Antibody Fv mutants against a bacterial DUF488 family protein

The binder covers a patch of a bacterial DUF488 family protein made of exposed loops and the helices beside them. This surface mixes positively charged side chains with aromatic rings and accessible backbone groups.

Target sequence: MRIKRAYDPASPSDGYRILIDRLWPRGITKENLQADNWLKEVAPSTGLRKEFHSEKIDWQSFRKKYEAELQGPSAAAFEELKKLVKQHATVTLLFASKSEEQNHALILQKLLKG

Starting Fv: VH: QVQLQESGPGLVKPSETLSLTCTVSGFISNMVYWHWVRQAPGKGLEWLGVIGVDGDTEYNTPFTSRLTISVDTSKNQFSLKLSSVTAADTAVYYCAREYEGTGDHWGQGTLVTVSS VL: EIVLTQSPDFQSVTPKEKVTITCRASQSVGNVLHWYQQKPDQSPKLLIKHATTRNSGIPSRFSGSGSGTDFTLTINSLEAEDAATYYCQQAWGFPDTFGQGTKLEIK

Co-folded model of the target and the binder:
């Protein structure tokens, strides 16, 4: 299972492409994004994302809270993501964030590996 | 159908704050972003910034210290405040909708003149 | 910042002729380049999105081509109502930028 920025070019090697942001990536069309699915409910809650972006919490606190959301309010969406990963030979998670070290796609990738 | 309408004072004194509101009718969703763009008389288009329905903003670099864009989804409005204006800020100000990555709807524009 | 340079700045053209306007980006913008038409005292109107796709309701005489750094707007068989200023815009890189505009007038 792979992760890729929504703004990077689509490739046939991406397989099944899933957008995992709550909001549509700015400035990109459906034609260019080529998402096969948009699982917006698997994204961090708006409140949690705003806490992190306003620096009220650090990355480790964000990660812990996001993992808790995936076991609670976002559990149904996380189960749907697991199902899609199982149904397809290759899945690529799409995200808009510019941070390569601190984005929720990395959290999902680790949880789905493990 | 989607309609955008700019409103606000047409005349602002130098050093004061330019304040505009864009009232939006029609479709609002997680796929929508709202832009402010301006055009000085006889000049080209200048992008000022953008706001999403969640309130996150991005501002063009020259304006980061003077520009505030905000949204009030309960009123279907988003706004622009530009502080410390000079004659160089005289322009027609447009609000525009971005949907699925393109600026598909624009307001009619409102002229703001900065003069004492 | 990505600079878009249009050519020509101004062109006086005869109806029914073919018109070509170019937009060169200072660095690649992939296909995330849009074309707008603006008539006097009016808002910009989206013509071409993502370099090549006509927006809904845009006449077939308008077409776009190119990718990366070199883009072209073509008007086949110009009509009198096409007199306007044309802008390219990129939304690939931050910040969004516009070309300086190309003004078309009818002879």

Residues are numbered sequentially along each chain, without an antibody numbering scheme. All structures and outcomes here are predictions from a model, and none has been tested by experiment. Each mutant is made from, and compared with, the parent sequence, meaning the best design so far.

1. Q: Heavy-chain Glu58 forms a salt bridge with target Arg26, heavy-chain Gly101 grazes the loop around target Gly27, and light-chain His50 rests on target Thr29. Are heavy-chain p.Glu58Tyr and p.Gly101Tyr with light-chain p.His50Gln tolerated without loss of affinity? A: No, predicted affinity is lost, and the parent sequence stays. No reliable binding geometry emerges. Removing a charge pair or crowding the loop with a ring could be responsible.

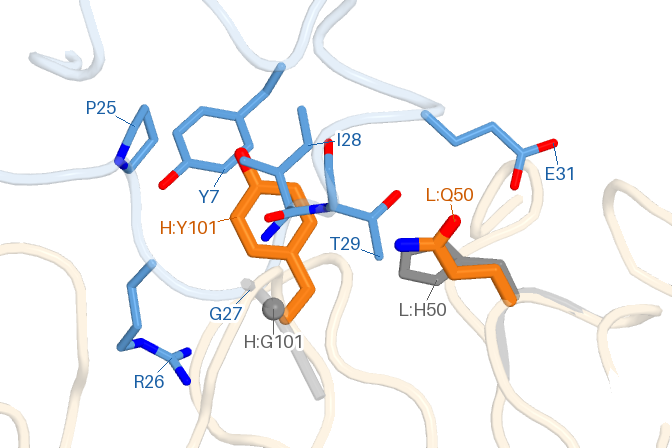
Heavy-chain p.Gly101Tyr and light-chain p.His50Gln are overlaid on the parent pose near target Gly27 and Thr29, with old side chains gray, new ones orange and target residues blue. Only one of the repeated predictions is pictured each time, with dashes for its possible hydrogen bonds; the text follows the consensus of the predictions, so the two can differ.

2. Q: Heavy-chain Met31 lies against target Trp24 and Trp38. Heavy-chain Tyr33 hydrogen-bonds to the target's Trp24 backbone and contacts its Arg26, which pairs with light-chain Asp96. Suppose heavy-chain p.Met31Gly and p.Tyr33Leu and light-chain p.Asp96Leu were present. Would the Fv become a poorer binder? A: Yes, a poorer one is predicted, and the changes are dropped. Its placement is uncertain, plausibly because packing and polar partners disappear together.

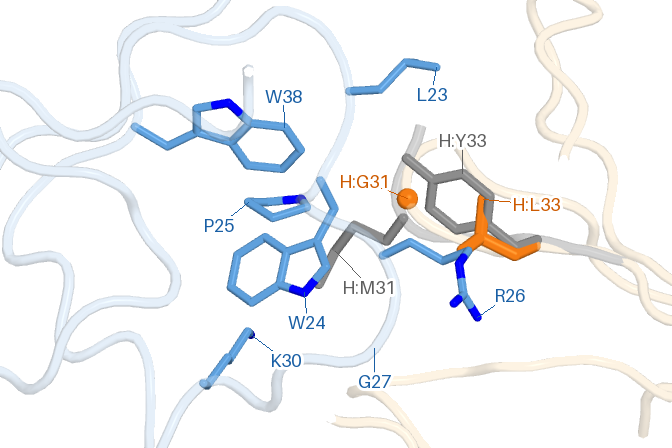
Heavy-chain p.Tyr33Leu and p.Met31Gly are overlaid on the parent pose beside target Trp24, Arg26 and Trp38.

3. Q: Light-chain Gly30 has no lasting contact, light-chain Asn31 hydrogen-bonds to target Asn32, and light-chain Val32 skims target Gly27 and Asn32. Does a mutant with light-chain p.Gly30Arg, p.Asn31Val and p.Val32Phe retain, exceed or fall short of the parent's binding? A: It exceeds it in the model and becomes the parent sequence. The arginine hydrogen-bonds to the target's Tyr7 backbone and the phenylalanine lies against target Gly27. These gains probably outweigh the hydrogen bond that valine cannot make.

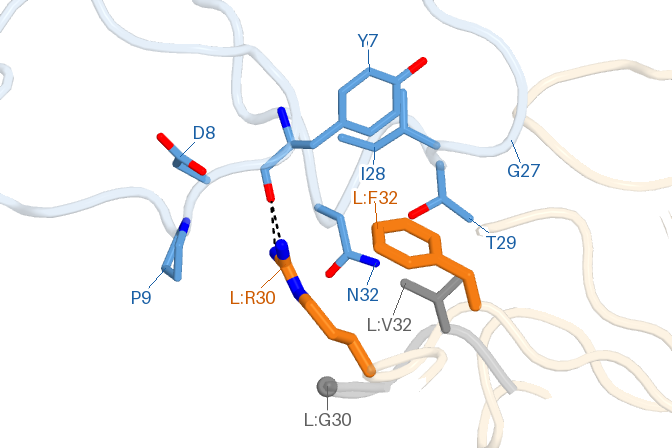
Light-chain p.Val32Phe and p.Gly30Arg appear with target Tyr7, Gly27 and Asn32.

4. Q: Heavy-chain Tyr33 hydrogen-bonds to the target's Trp24 backbone, heavy-chain Gly55 brushes target Lys50, and heavy-chain Glu98 and light-chain Asp96 form salt bridges with target Arg26. Are heavy-chain p.Tyr33Phe, p.Gly55Tyr and p.Glu98Asp with light-chain p.Asp96Ala tolerated? A: No, computed affinity falls sharply, and the parent sequence stands. The complex cannot be modelled reliably. Likely causes include losing the tyrosine hydroxyl and shortening or removing the acids around target Arg26.

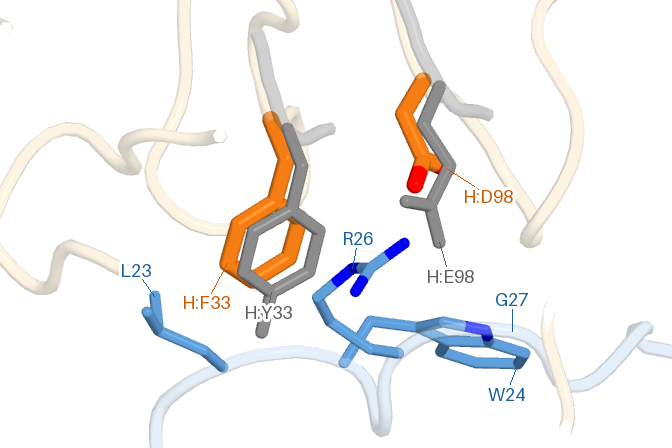
Heavy-chain p.Tyr33Phe and p.Glu98Asp are overlaid on the parent pose near target Trp24 and Arg26.

5. Q: Heavy-chain Met31 nestles against target Trp24, Lys30 and Trp38. Suppose heavy-chain p.Met31Gly were present alone. Would the Fv become a poorer binder? A: Yes, a far poorer one by prediction, so methionine stays. The model finds no convincing arrangement. Methionine's flexible, nonpolar side chain probably fills space beside the tryptophans that glycine leaves empty.

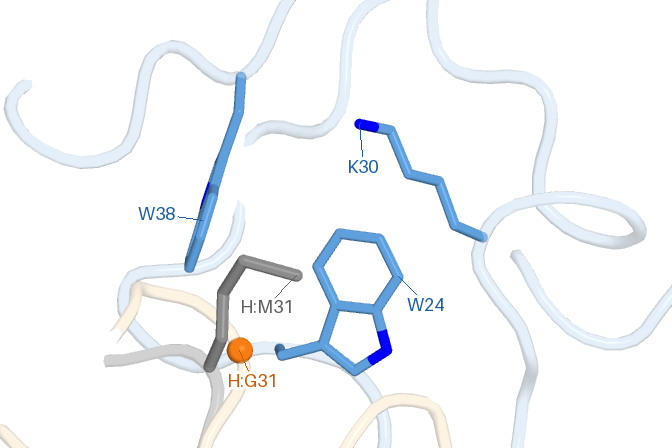
Heavy-chain p.Met31Gly is shown with target Trp24, Lys30 and Trp38.

6. Q: Heavy-chain Glu98 engages target Arg26 and the Gly27 backbone, heavy-chain Glu100 pairs with target Lys30 close to target Glu31, and light-chain Ala91 just reaches target Arg26. Do heavy-chain p.Glu98Leu and p.Glu100Thr with light-chain p.Ala91Lys retain, exceed or fall short of the parent's binding? A: They are predicted to fall far short and are discarded. No dependable pose results. Removing acids while adding a lysine plausibly suits this positively charged loop badly.

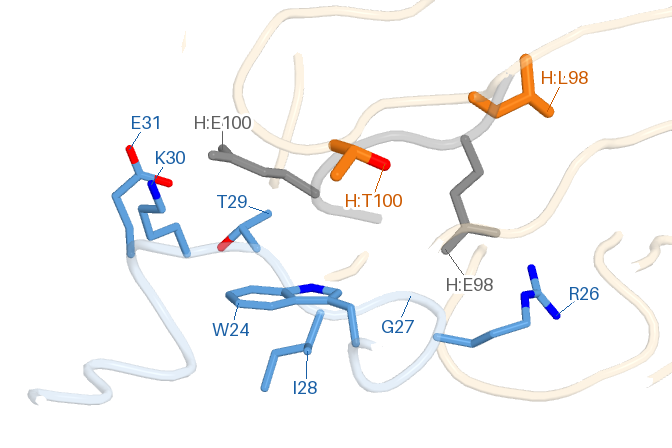
Heavy-chain p.Glu100Thr and p.Glu98Leu are overlaid on the parent pose near target Arg26 and Lys30.

7. Q: Heavy-chain Val53 grazes target Leu23, while heavy-chain Asp56 and Glu100 form salt bridges with target Arg49 and Lys30, respectively. Are heavy-chain p.Val53Ile, p.Asp56Ile and p.Glu100Arg tolerated without loss of affinity? A: No, modelled affinity drops, and the parent sequence stays. The Fv sits differently: heavy-chain Ile53 meets target Leu23 and Arg26, heavy-chain Ile56 meets target Thr46, and the arginine pairs with target Glu55. These contacts apparently do not repay the loss of the original arrangement.

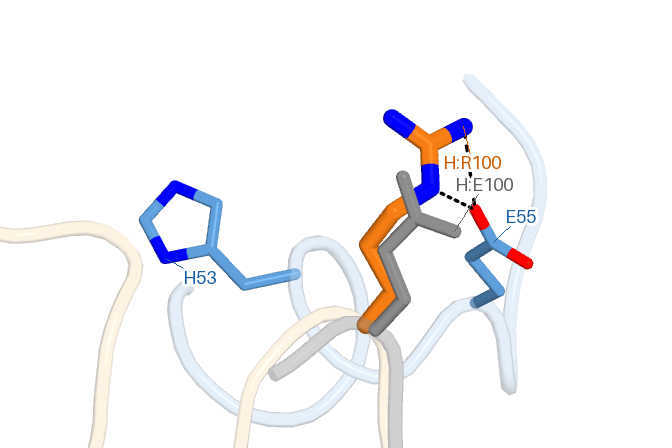
Heavy-chain p.Glu100Arg appears near target His53 and Glu55, with the parent laid onto the new pose.

8. Q: Light-chain Phe32 rests against target Gly27. Suppose light-chain p.Phe32Ile were present. Would the Fv become a poorer binder? A: Yes, a poorer one is expected, so phenylalanine stays. Isoleucine makes only glancing contact with target Gly27 and Asn32, as valine does in the starting Fv. A broad ring probably covers the exposed backbone at glycine better than a shorter, branched side chain.

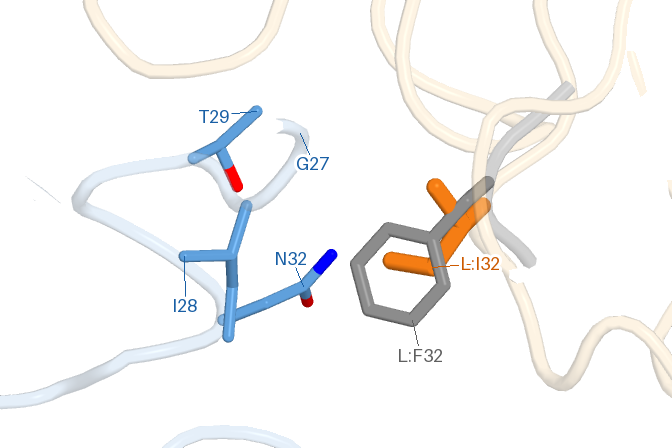
Light-chain p.Phe32Ile is shown with target Gly27 and Asn32.

9. Q: Heavy-chain Asn30 hydrogen-bonds to the target backbone at Arg22 and Trp24, light-chain Arg30 does so at Tyr7, and light-chain Phe32 covers target Gly27. Does heavy-chain p.Asn30Gly with light-chain p.Arg30Ile and p.Phe32Leu retain, exceed or fall short of the parent's binding? A: It falls far short in the model and is set aside. Its position on the target is unresolved. Losing side-chain hydrogen bonds on both chains, along with the ring, may explain this.

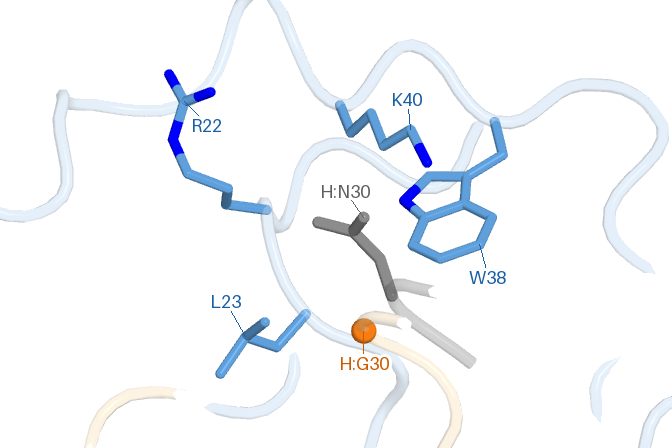
Heavy-chain p.Asn30Gly appears with target Arg22, Leu23, Trp38 and Lys40.

10. Q: Heavy-chain Asn30 bonds to the target's Arg22 backbone, heavy-chain Met31 contacts target Trp24, Lys30 and Trp38, and light-chain Ala91 skims target Arg26. Are heavy-chain p.Asn30Asp and p.Met31Leu with light-chain p.Ala91Val tolerated? A: No, much predicted affinity is lost, and the parent sequence stands. No trustworthy pose emerges. Although the changes look conservative, aspartate lacks asparagine's side-chain hydrogen-bond donor and leucine branches where methionine is slender. Either could matter, but neither is tested alone.

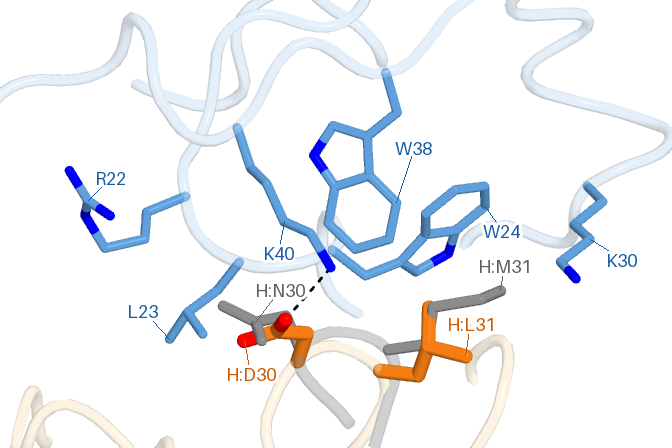
Heavy-chain p.Asn30Asp and p.Met31Leu are shown near target Arg22, Trp24 and Trp38.

11. Q: Heavy-chain His35 brushes target Arg26, which pairs with heavy-chain Glu98. Heavy-chain Val53 grazes target Leu23, and light-chain His50 meets target Thr29. Suppose heavy-chain p.His35Gln, p.Val53Phe and p.Glu98Trp and light-chain p.His50Tyr were present. Would the Fv become a poorer binder? A: Yes, a much poorer one is predicted, and the changes are dropped. The model cannot place it reliably. Bulky rings may crowd the loop while target Arg26 loses an acidic partner.

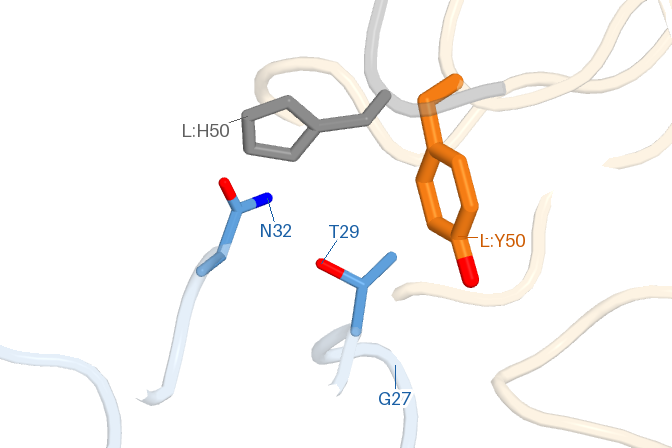
Light-chain p.His50Tyr appears with target Gly27, Thr29 and Asn32.

12. Q: Light-chain Phe94 makes no consistent contact with the target. Does the light-chain p.Phe94Gly mutant retain, exceed or fall short of the parent's binding? A: It is predicted to exceed it by far and becomes the parent sequence. Glycine makes no consistent contact either, although heavy-chain Glu100 now meets target Thr29 and hydrogen-bonds to the target's Lys30 backbone. Local contacts do not explain the gain. Less bulk or greater backbone freedom may let the Fv settle better.

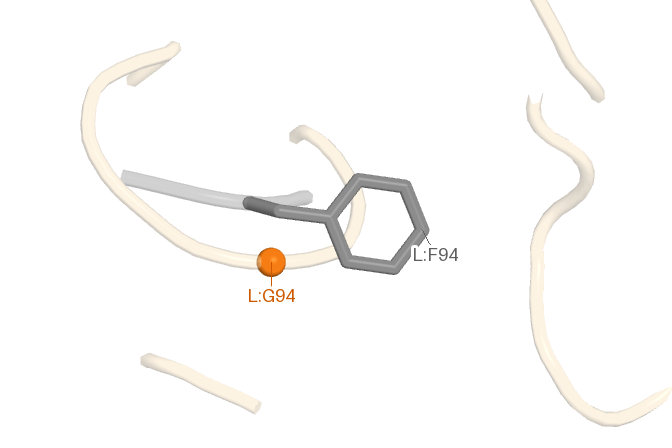
Light-chain p.Phe94Gly is shown with no target residue close enough to draw.

13. Q: Heavy-chain Gly52 skims target Leu23, heavy-chain Asp56 pairs with target Arg49, heavy-chain Glu100 engages target Thr29 and Lys30, and light-chain Trp92 leans on target Tyr7. Are heavy-chain p.Gly52Ala, p.Asp56Glu and p.Glu100Gln with light-chain p.Trp92Gly tolerated? A: No, computed affinity declines, and the parent sequence stays. Alanine adds little contact, the longer acid keeps its salt bridge, and glutamine moves to target Trp24. Losing the ring against target Tyr7 or the hydrogen bond to target Lys30 is a plausible cost.

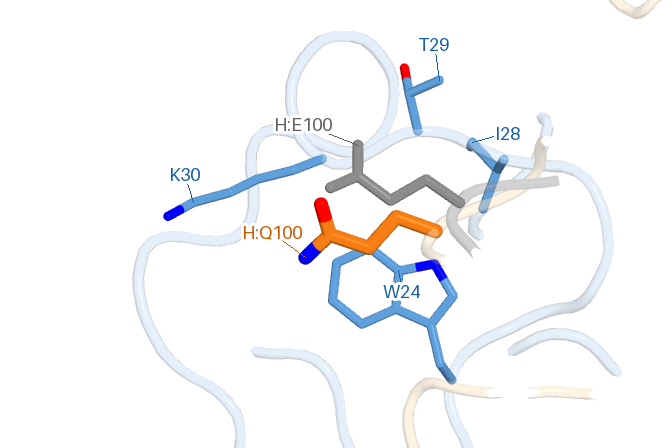
Heavy-chain p.Glu100Gln appears with target Trp24, Thr29 and Lys30.

14. Q: Light-chain Arg54 has no regular partner on the target. Suppose light-chain p.Arg54Leu were present. Would the Fv become a poorer binder? A: No, it is predicted to be about as good as before, and the parent sequence is kept. Leucine finds no partner either, which suggests that this side chain contributes little to the interface.

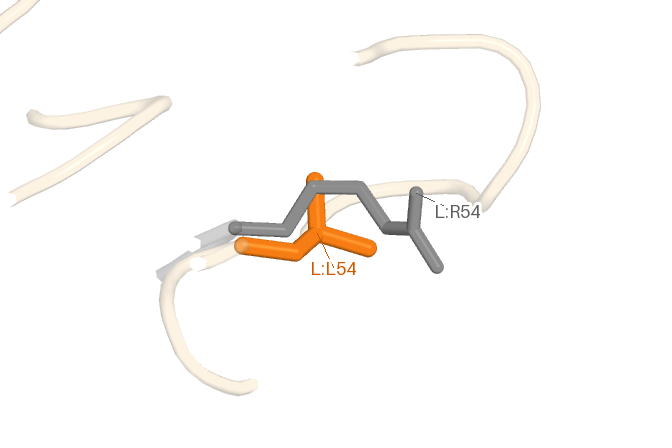
Light-chain p.Arg54Leu is shown with no target residue nearby.

15. Q: Heavy-chain Asn30 and Met31 hold the target's Arg22 backbone and tryptophans, heavy-chain Glu100 bonds to its Lys30 backbone, and light-chain His50 engages its Gly27 and Thr29. Do heavy-chain p.Asn30Leu, p.Met31Phe and p.Glu100Ser with light-chain p.His50Leu retain, exceed or fall short of the parent's binding? A: They fall far short by prediction and are discarded. The binding geometry is uncertain. Leucine side chains cannot hydrogen-bond, so target backbone groups may be left without partners.

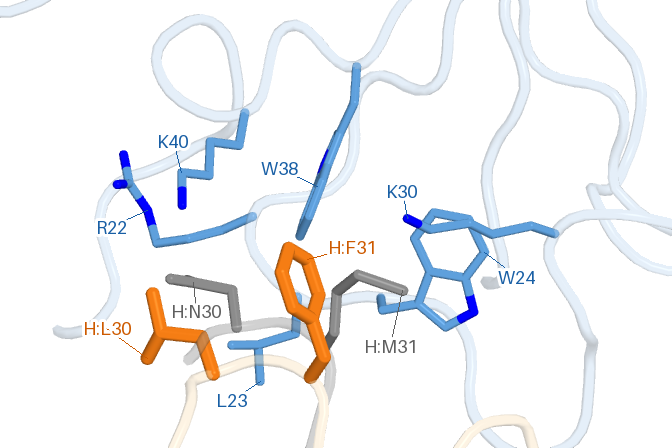
Heavy-chain p.Asn30Leu and p.Met31Phe appear near target Arg22, Trp24 and Trp38.

16. Q: Heavy-chain Met31 sits against target Trp24, Lys30 and Trp38. Heavy-chain Tyr33 and Glu100 and light-chain His50 hydrogen-bond to the target backbone at Trp24, Lys30 and Gly27, respectively. Are heavy-chain p.Met31Phe, p.Tyr33Gln and p.Glu100His with light-chain p.His50Ile tolerated? A: No, modelled affinity falls steeply, and the parent sequence stands. Phenylalanine still meets the tryptophans and glutamine keeps the backbone bond, but histidine and isoleucine only touch target Lys30 and Thr29. The pose shifts and heavy-chain Asn30 loses its hydrogen bonds. Together these losses probably outweigh a new salt bridge between heavy-chain Asp54 and target Lys40.

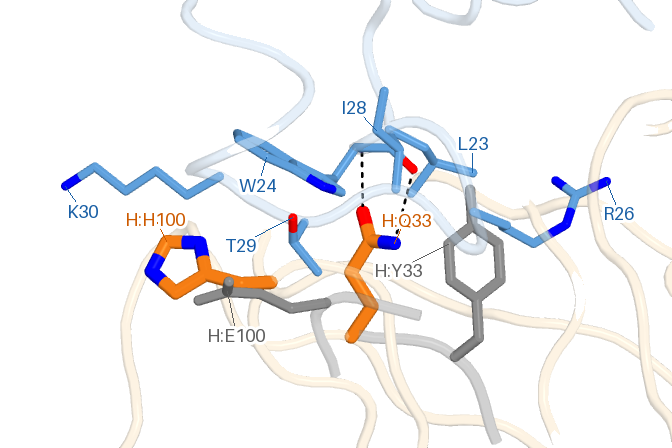
Heavy-chain p.Glu100His and p.Tyr33Gln are shown with target Leu23, Trp24 and Lys30.

17. Q: Light-chain Arg30 hydrogen-bonds to the target's Tyr7 backbone. Suppose light-chain p.Arg30Gln were present. Would the Fv become a poorer binder? A: Yes, a poorer one is expected, so arginine stays. Glutamine only grazes target Tyr7, and heavy-chain Glu100 loses its bond to target Lys30. Since glutamine can also donate hydrogen bonds, arginine's reach or charge is the likely advantage.

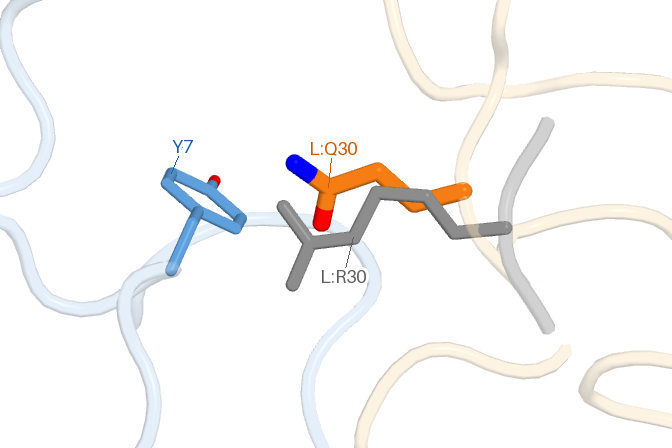
Light-chain p.Arg30Gln appears beside target Tyr7.

18. Q: Light-chain Val31 and Pro95 lack lasting contacts, light-chain His50 engages target Gly27 and Thr29, and light-chain Ala91 brushes target Arg26. Do light-chain p.Val31Asn, p.His50Gln, p.Ala91Val and p.Pro95Leu together retain, exceed or fall short of the parent's binding? A: They exceed it in the model and are carried forward. The restored asparagine hydrogen-bonds to target Asn32, glutamine bonds to target Thr29 and Asn32, and valine meets target Gly27, while leucine has no steady partner. The added hydrogen bonds and packing probably help, though no single change can be credited. The glutamine and valine also occur in mutants 1 and 10, respectively, so a losing combination does not rule out each of its changes.

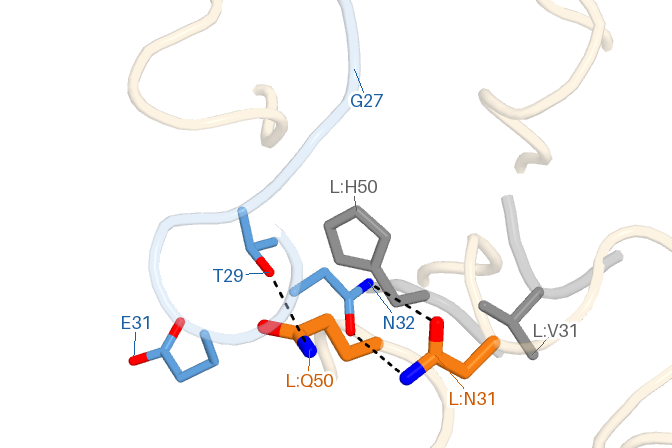
Light-chain p.His50Gln and p.Val31Asn are shown with target Thr29 and Asn32.

Mutant 18 is the best design overall and is predicted to bind far better than the starting Fv. It keeps the starting heavy chain and carries light-chain p.Gly30Arg, p.Val32Phe, p.His50Gln, p.Ala91Val, p.Phe94Gly and p.Pro95Leu.

Final Fv: VH: QVQLQESGPGLVKPSETLSLTCTVSGFISNMVYWHWVRQAPGKGLEWLGVIGVDGDTEYNTPFTSRLTISVDTSKNQFSLKLSSVTAADTAVYYCAREYEGTGDHWGQGTLVTVSS VL: EIVLTQSPDFQSVTPKEKVTITCRASQSVRNFLHWYQQKPDQSPKLLIKQATTRNSGIPSRFSGSGSGTDFTLTINSLEAEDAATYYCQQVWGGLDTFGQGTKLEIK

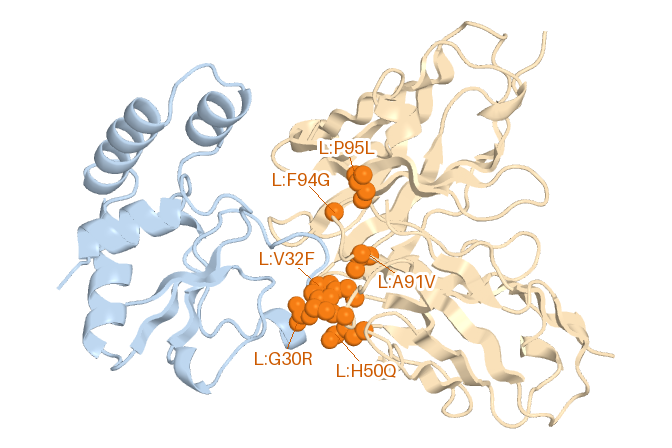
The final complex shows the target in pale blue and the binder in pale orange, with side chains that differ from the start as orange spheres.

The predictions favor a binder that grips the target loop from Arg22 to Thr29 and answers the target's positive charges with acids. Heavy-chain Glu98 and light-chain Asp96 pair with target Arg26, while heavy-chain Asp54 and Asp56 face target Arg49 and Lys50. Heavy-chain Asn30 and Tyr33 supply hydrogen bonds to the loop backbone. Support for these positions comes from modelled contacts and, for most, combined changes.

Single changes give firmer support to a flexible, nonpolar methionine at heavy-chain 31 against the target tryptophans, a long arginine at light-chain 30 reaching the target's Tyr7 backbone, and an aromatic ring at light-chain 32 over target Gly27. They also favor glycine at light-chain 94, whose backbone hydrogen-bonds to target Arg26 in the final model. That model adds amides at light-chain 31 and 50 around target Asn32 and Thr29, and keeps light-chain Trp92 against target Tyr7. The predictions argue against stripping the acids around target Arg26, trading the partners of the target backbone for nonpolar side chains, emptying heavy-chain position 31, or placing a bulky phenylalanine at light-chain 94.